# Side-chain chemistry of a minibinder against a NusB/RsmB/TIM44 domain

The target is a NusB/RsmB/TIM44 domain-containing protein from Bacillota.

Target sequence: MNKNIIELDIILTSTYFKIVLDILKVHKNLSINKTLVFSYLIKKRQFMNSNIYNTQNKNDLVLKYISQLSGLYNDYCKNIKYIISAIHLLITSNKLSLHLGELIYIETGELTVKEKSFINNAIQESKNYSDRQFLKEVIRNV

Starting binder sequence: NKLHAEEALEAVKNGTITREQFMDFFGENLTIYHGVAKIMIDARYPNDSPEEKKERVRKVMKGGLEYIVKEYGLSPEQKKLLEEFIEKLINQ

Predicted starting complex, target first:
């Protein structure tokens, strides 16, 4: 067994653990499929510049975020296992619950600081998409 | 004043990160990393003794810190602060 594999698994899983938790703290609920995509895109943007935040059209914003998967779909698919592992750990540690494909933030009583950002606007507007509509757009960028 | 990763990177680069912001951001990330390491090491090495698992966790935490030092361009002083924090996490 290559010793660097477990270290990488832990790094990536904990990165997504924080990202997923931060998403659900703000948005309170989100489907697994939307969480997978936005978690990956947030992780990718943490160390990359992007001009995406200059749009004002909210539906256009969701489609623009999804379009970033163009050329990255294989890498996204390789990352899904780390995001799923992170979600599993969040559920088993009572940070999230899962109901009918929907992740739900378990309130702790602490106040959540609202933060305006293009990514948070995109996540909020993605709730206007059914899961089927959202996944259809993801597949269009394969 | 919670920093995201790209804000923290810029604040470290610019030297504008306060000690409070630094420890809040990196301490939280290391706390999460430590918790995940413990769970994953426990699951993957169920027959290891508690002390063997603790040593595996320490090795993983040191590797993660080296990654953070390189990625954020941390100073030796900043690295030392996080090394001390890691030992507190491991020994709690």

Every structure and every effect on binding described here is computed, not measured.

## The rim and the central helix

What do K2R and A5D do together near the binder's N-terminus?

Predicted binding is about the same, so the starting design remains the parent, the best design so far on which each mutant is built. Binder Lys2, in a loop, sits near the like charge of target Lys18, while Arg2 has no steady partner. In helix 1, Ala5 rests against target Gln46, whereas Asp5 only grazes target Lys18. A salt bridge also appears between binder Glu6 and target Arg45, without a net benefit.

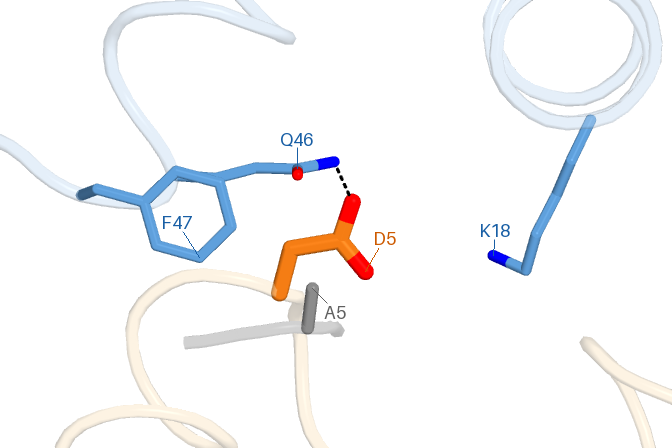
A5D with target Lys18, Gln46 and Phe47, showing the old side chain in gray, the new one in orange and target residues in blue. Dashes in these pictures mark polar contacts in a single prediction; only those that persist from model to model count as bonds in the text.

Can binder helix 2 swap a valine and a methionine, through V36M and M40V?

This mutant is predicted to bind worse. In the parent, Val36 nestles among target Ile10, Thr13, Ser14, Phe17 and Leu89, and Met40 lies across target Asp9, Ile10 and Thr13. The mutant cannot be placed reliably on the target. Since its composition is unchanged, the location of each hydrophobic shape seems to matter.

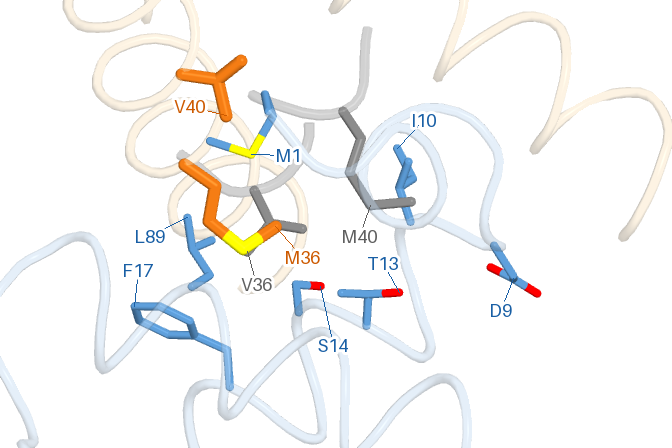
V36M and M40V with target residues including Ile10, Thr13, Phe17 and Leu89.

What happens when L9Y puts an aromatic ring in binder helix 1?

The modelled interaction is essentially unchanged. Neither leucine nor tyrosine makes lasting contact with the target here, so the ring probably has nothing to act on.

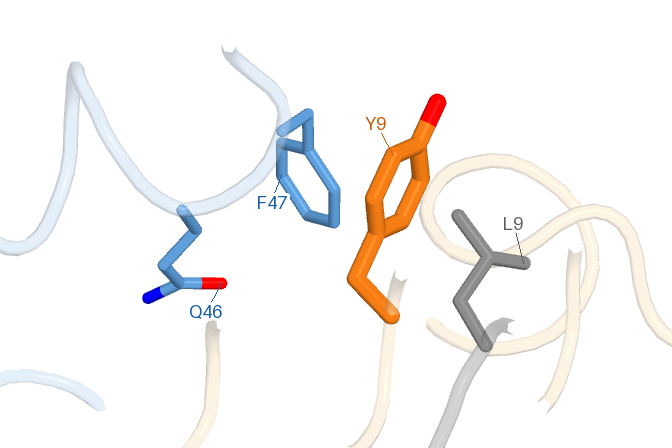
L9Y with target Gln46 and Phe47.

How does the binder respond to H4T and A11S?

The predicted effect is neutral. Binder His4 hydrogen-bonds to target Glu115, and Thr4 gives that up. Position 11 in binder helix 1 has no steady target contact as either alanine or serine. The lost bond links two loops and may be worth little if water readily replaces it.

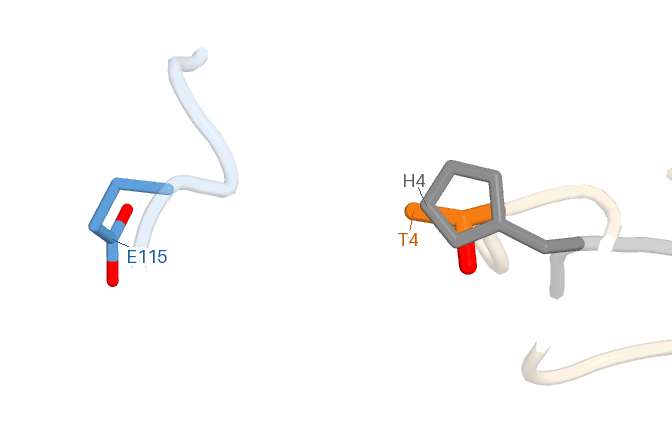
H4T with target Glu115.

What follows from removing two binder charges with K2L and E71S?

Predicted binding stays level. Leu2 ends the close approach of like charges to target Lys18 but finds no partner. In helix 3, Ser71 loses the packing that Glu71 has against target Phe47. Either both contacts are minor or their effects offset each other.

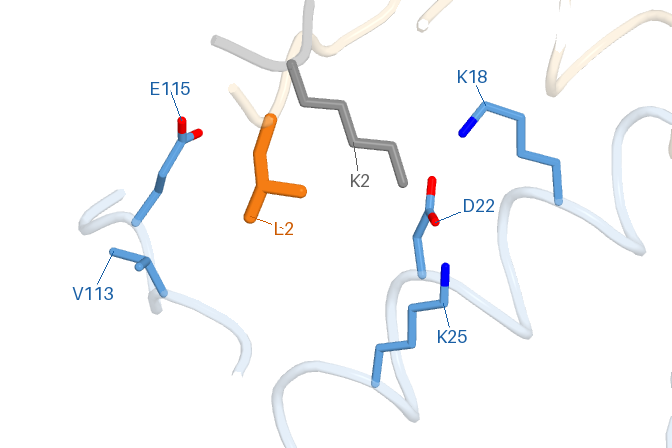
K2L with target residues including Lys18, Asp22 and Glu115.

How does I32M, one hydrophobic residue for another, fare in binder helix 2?

The modelled interaction gets weaker. Ile32 fits against target Ser14, Phe17 and Lys18, while the contacts of Met32 are unknown because the mutant's placement is uncertain. A branched isoleucine may fill this site better than a long, flexible methionine.

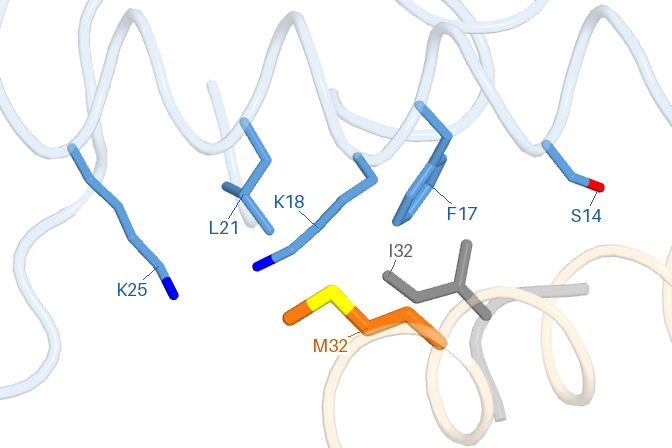
I32M with target residues including Ser14, Phe17 and Lys18.

What does V36E do one turn further along that helix?

It is predicted to impair binding severely. No dependable binding arrangement emerges, but the surroundings of Val36 suggest a reason. A glutamate among target Ile10, Phe17 and Leu89 would have to shed water with no positive partner in that patch to compensate.

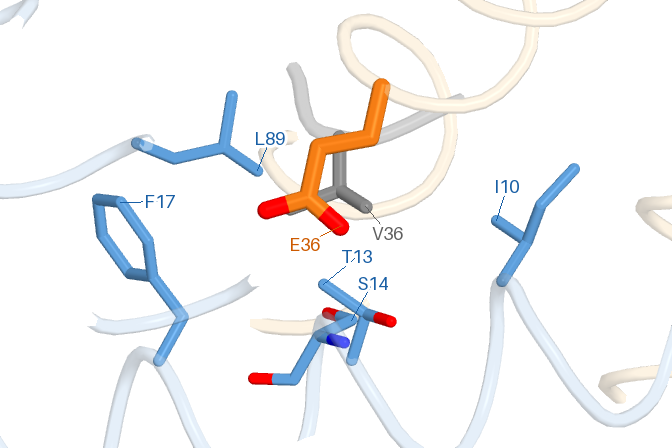
V36E with target Ile10, Thr13, Ser14, Phe17 and Leu89.

## The central helix and the binder's loops

Does losing a hydroxyl through Y45F matter in the loop after binder helix 2?

The mutant is predicted to bind about as well as the parent. Tyr45 has no steady target contact in this parent, and Phe45 settles against target Ile6. Binder Lys59 also comes near the like charge of target Lys3. A new hydrophobic contact evidently does not guarantee a net gain.

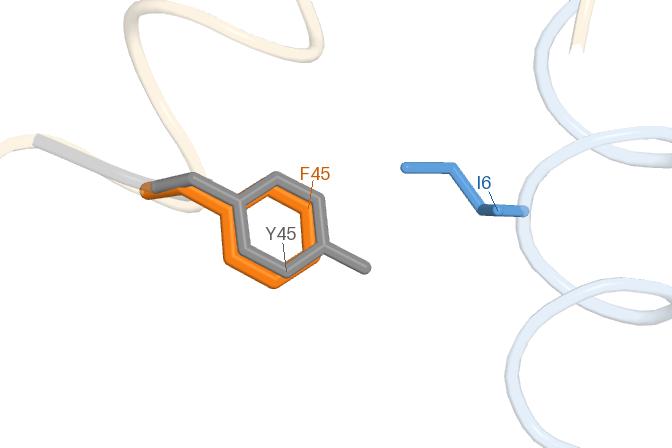
Y45F with target Ile6.

What is the result of pairing M23I with E28T in binder helix 2?

The predicted effect is negative. Met23 has no stable contact with the target, whereas Glu28 forms a salt bridge with target Lys18 that neutral threonine cannot make. Losing it is a plausible cause, but the mutant's position on the target is unresolved, and M23I could also disturb the binder's own packing.

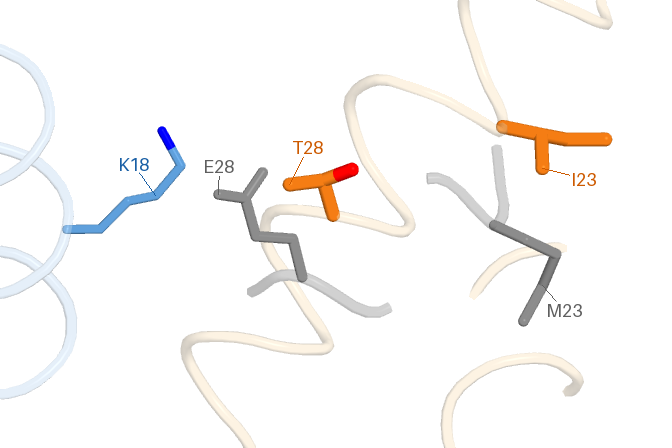
E28T and M23I with target Lys18.

What does H4T do alone?

It leaves predicted binding much as it is. The hydrogen bond from binder His4 to target Glu115 again disappears with no replacement from Thr4. With no second mutation involved, this is more direct evidence that the bond is dispensable.

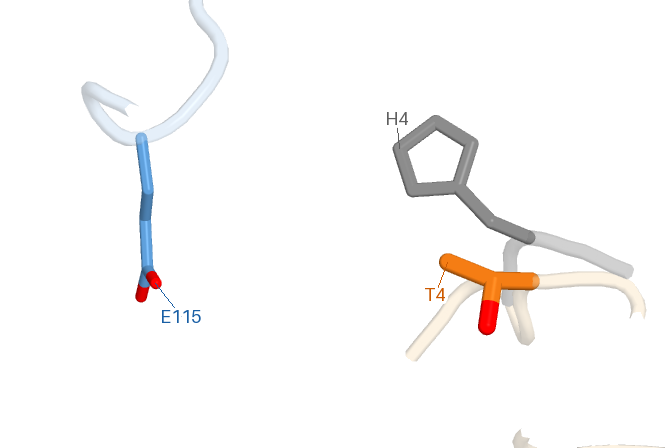
H4T beside target Glu115.

Can glutamine stand in for methionine in binder helix 2, as M40Q?

This mutation is predicted to impair binding. The two side chains have similar reach, but an amide is much more polar than a thioether. The model gives no trustworthy placement for the mutant, so it is an inference that the surface around target Ile10 prefers the nonpolar Met40.

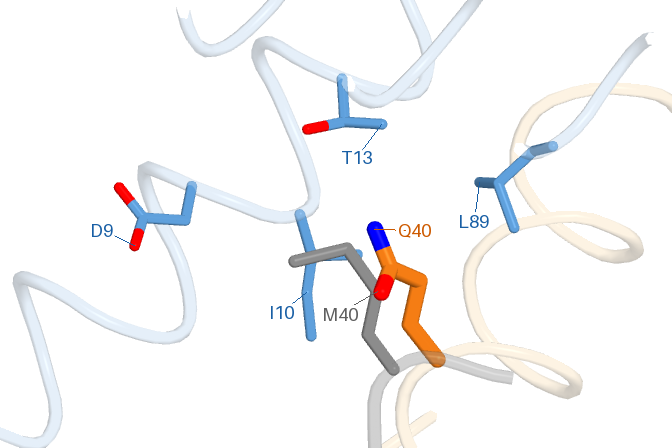
M40Q with target Asp9, Ile10, Thr13 and Leu89.

How does V36M behave when binder Met40 is left in place?

The modelled interaction gets much weaker. Methionine is hydrophobic but probably too long for the space that Val36 fills between target Ile10, Phe17 and Leu89. The milder loss in the earlier swap hints that M40V makes some room, though neither mutant yields a structure reliable enough to confirm this.

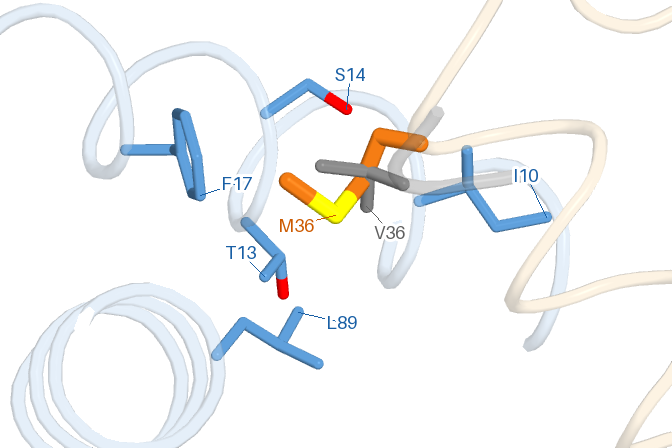
V36M with target Ile10, Thr13, Ser14, Phe17 and Leu89.

## Along the target helix from Ile6 to Thr15

What happens when Y33R replaces a ring with a charged side chain in binder helix 2?

The mutant is predicted to bind better and becomes the parent. Tyr33 lies against target Ile10 and Ile11, whereas Arg33 runs along target Ser14 and Thr15 and hydrogen-bonds to the latter. A long hydrogen-bond donor plausibly suits these hydroxyl-bearing residues.

The whole binder also shifts, which may contribute. Its Met40, Tyr45 and Lys59 gain packing against target Leu89, Ile6 and Glu7, respectively, while its Val36 draws away from target Thr13 and Leu89.

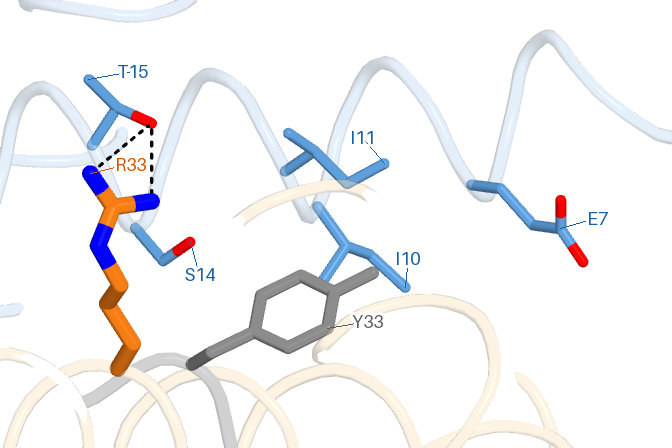
Y33R with target Glu7, Ile10, Ile11, Ser14 and Thr15.

What about the opposite exchange, R44Y, at the end of the same helix?

The modelled interaction gets much stronger, and this mutation is carried forward too. Arg44 forms a salt bridge with target Asp9. Tyr44 keeps that partner through a hydrogen bond and lays its ring against target Ile6 and Ile10, while binder Met40 gains contact with target Asp9. Tyrosine probably fits because it serves both the polar and the nonpolar parts of this surface.

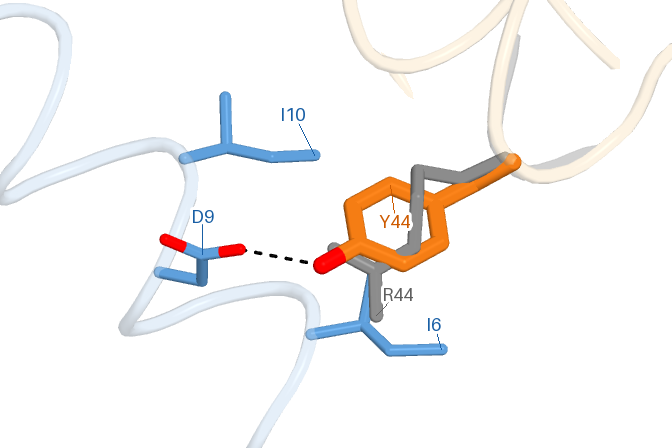
R44Y with target Ile6, Asp9 and Ile10.

How does this parent take two threonines, R33T and V36T?

The predicted effect is strongly negative. Thr33 hydrogen-bonds to target Ser14 but lacks arginine's hold on target Thr15. Thr36 touches target Thr13 and Ser14 and loses valine's contact with target Phe17. Binder Tyr67 also parts from target Ile11. Shorter reach at position 33 and added polarity at 36 may both cost something, but their shares cannot be separated.

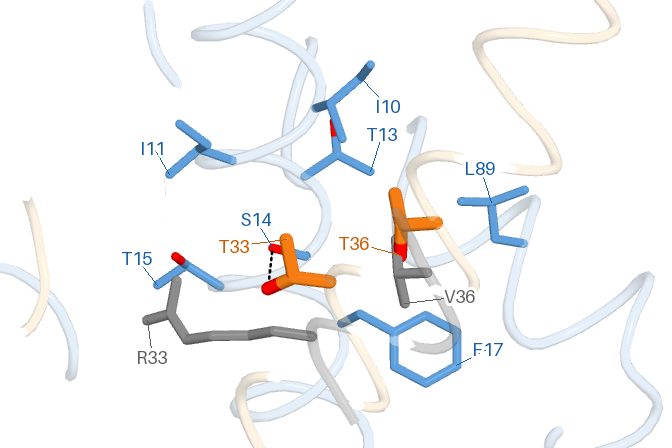
V36T and R33T with target residues including Thr13, Ser14, Thr15 and Phe17.

## Helix 3 and the neighbouring surface

What do G64I and E71D do in binder helix 3?

Together they are predicted to improve binding, and both join the parent. Gly64 scarcely reaches target Ile11, whereas Ile64 packs against it. Glu71 only brushes target Lys43, and Asp71 has no steady partner. Binder Tyr44 also picks up target Met1. Hydrophobic cover for target Ile11 is the likeliest explanation, although neither mutation is tested alone.

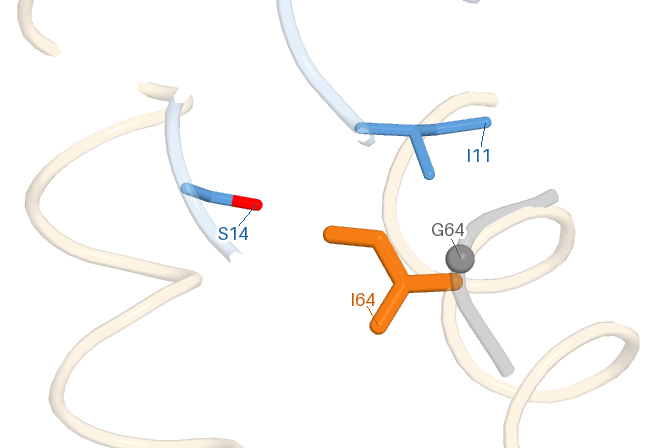
G64I with target Ile11 and Ser14.

Does trimming a side chain in binder helix 2 with I39V make a difference?

The modelled interaction holds steady, and the parent is kept. Ile39 only skims target Leu89 and Ser93, and Val39 still skims that leucine. There seems to be little packing here to lose.

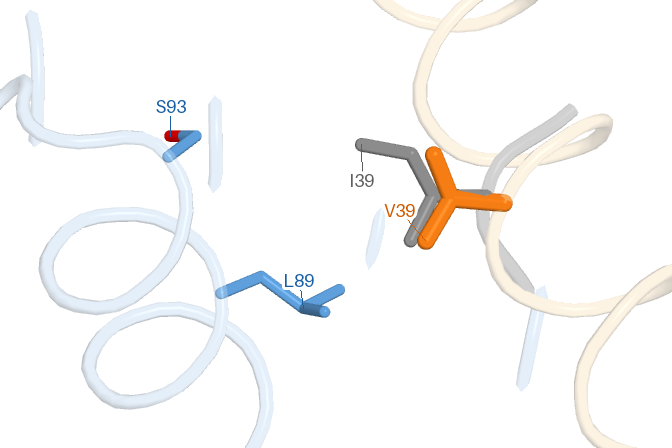
I39V with target Leu89 and Ser93.

What happens when M40Q is combined with D71E, which restores the binder's earlier glutamate?

This mutant is predicted to bind worse and is set aside. Gln40 keeps methionine's contacts with target Ile10, Thr13 and Leu89 but not Asp9, and binder Tyr44 loses target Met1. Target Arg45 gains a salt bridge from binder Glu71 and a hydrogen bond from binder Tyr72, yet these do not compensate. The earlier result for M40Q alone points to the amide as the probable liability.

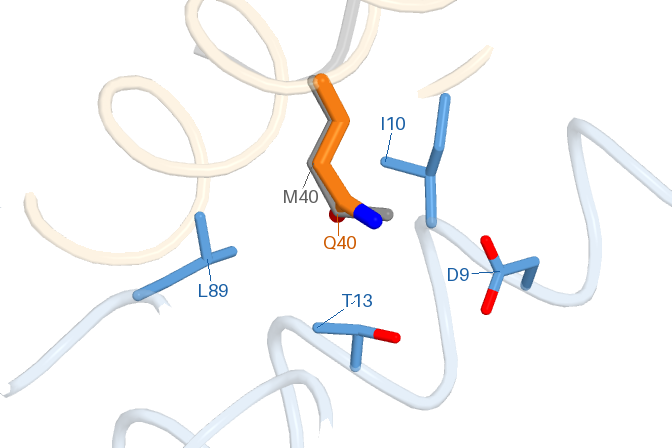
M40Q with target Asp9, Ile10, Thr13 and Leu89.

What is the effect of Y45A, which removes the ring in the loop leading into binder helix 3?

The modelled interaction gets weaker, so Tyr45 stays. In this parent the tyrosine rests on target Ile6, and alanine makes no such contact. Given the neutral result for Y45F, the ring may matter more than the hydroxyl, although that mutant comes from a different parent.

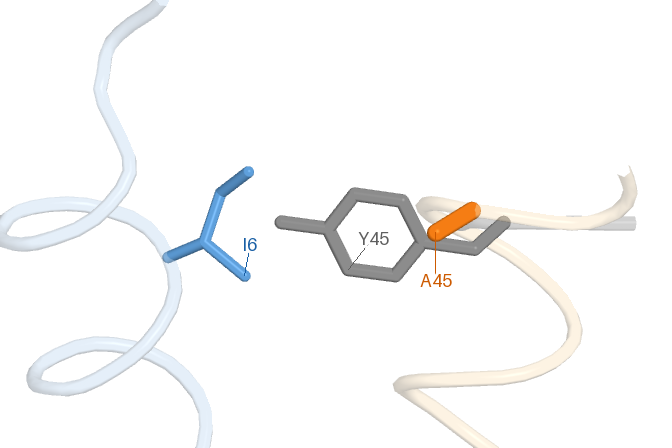
Y45A with target Ile6.

## The whole interface

The best design overall carries Y33R, R44Y, G64I and E71D. It is predicted to bind far better than the starting design, and its interface is modelled with confidence.

Its sequence: NKLHAEEALEAVKNGTITREQFMDFFGENLTIRHGVAKIMIDAYYPNDSPEEKKERVRKVMKGILEYIVKDYGLSPEQKKLLEEFIEKLINQ

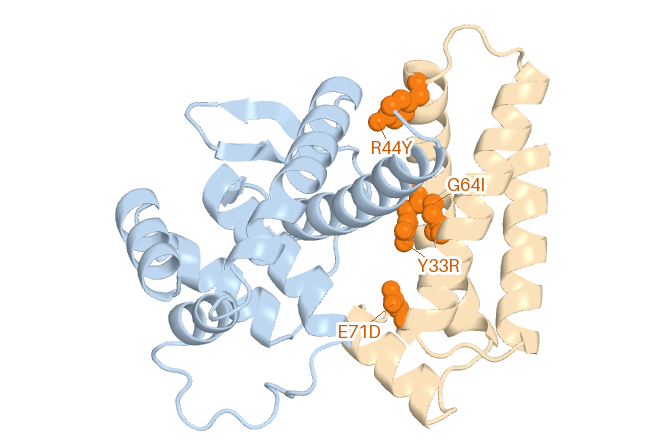
The final complex, with the target in pale blue, the binder in pale orange and side chains that differ from the start as orange spheres.

The predictions favor a binder whose helix 2 presents closely fitted nonpolar side chains: isoleucine at 32 against target Phe17 and Lys18, a compact valine at 36 against target Ser14 and Phe17, and methionine at 40 across target Ile10, Thr13 and Leu89. Around these, they favor residues that both pack and hydrogen-bond, namely Arg33 at target Thr15 and Tyr44 at target Ile6, Asp9 and Ile10. A ring at binder position 45 and, probably, isoleucine at 64 extend the hydrophobic cover to target Ile6 and Ile11.

The predictions argue against charge or extra length at binder position 36, methionine at 32, an amide at 40 and alanine at 45. Paired mutations also suggest caution with threonines at 33 and 36 and with removing binder Glu28 from beside target Lys18. The substitutions tried at binder positions 2, 4, 5, 9, 11 and 39 make little predicted difference, and extra polar contacts at the rim appear to be a poor trade for nonpolar fit at the centre.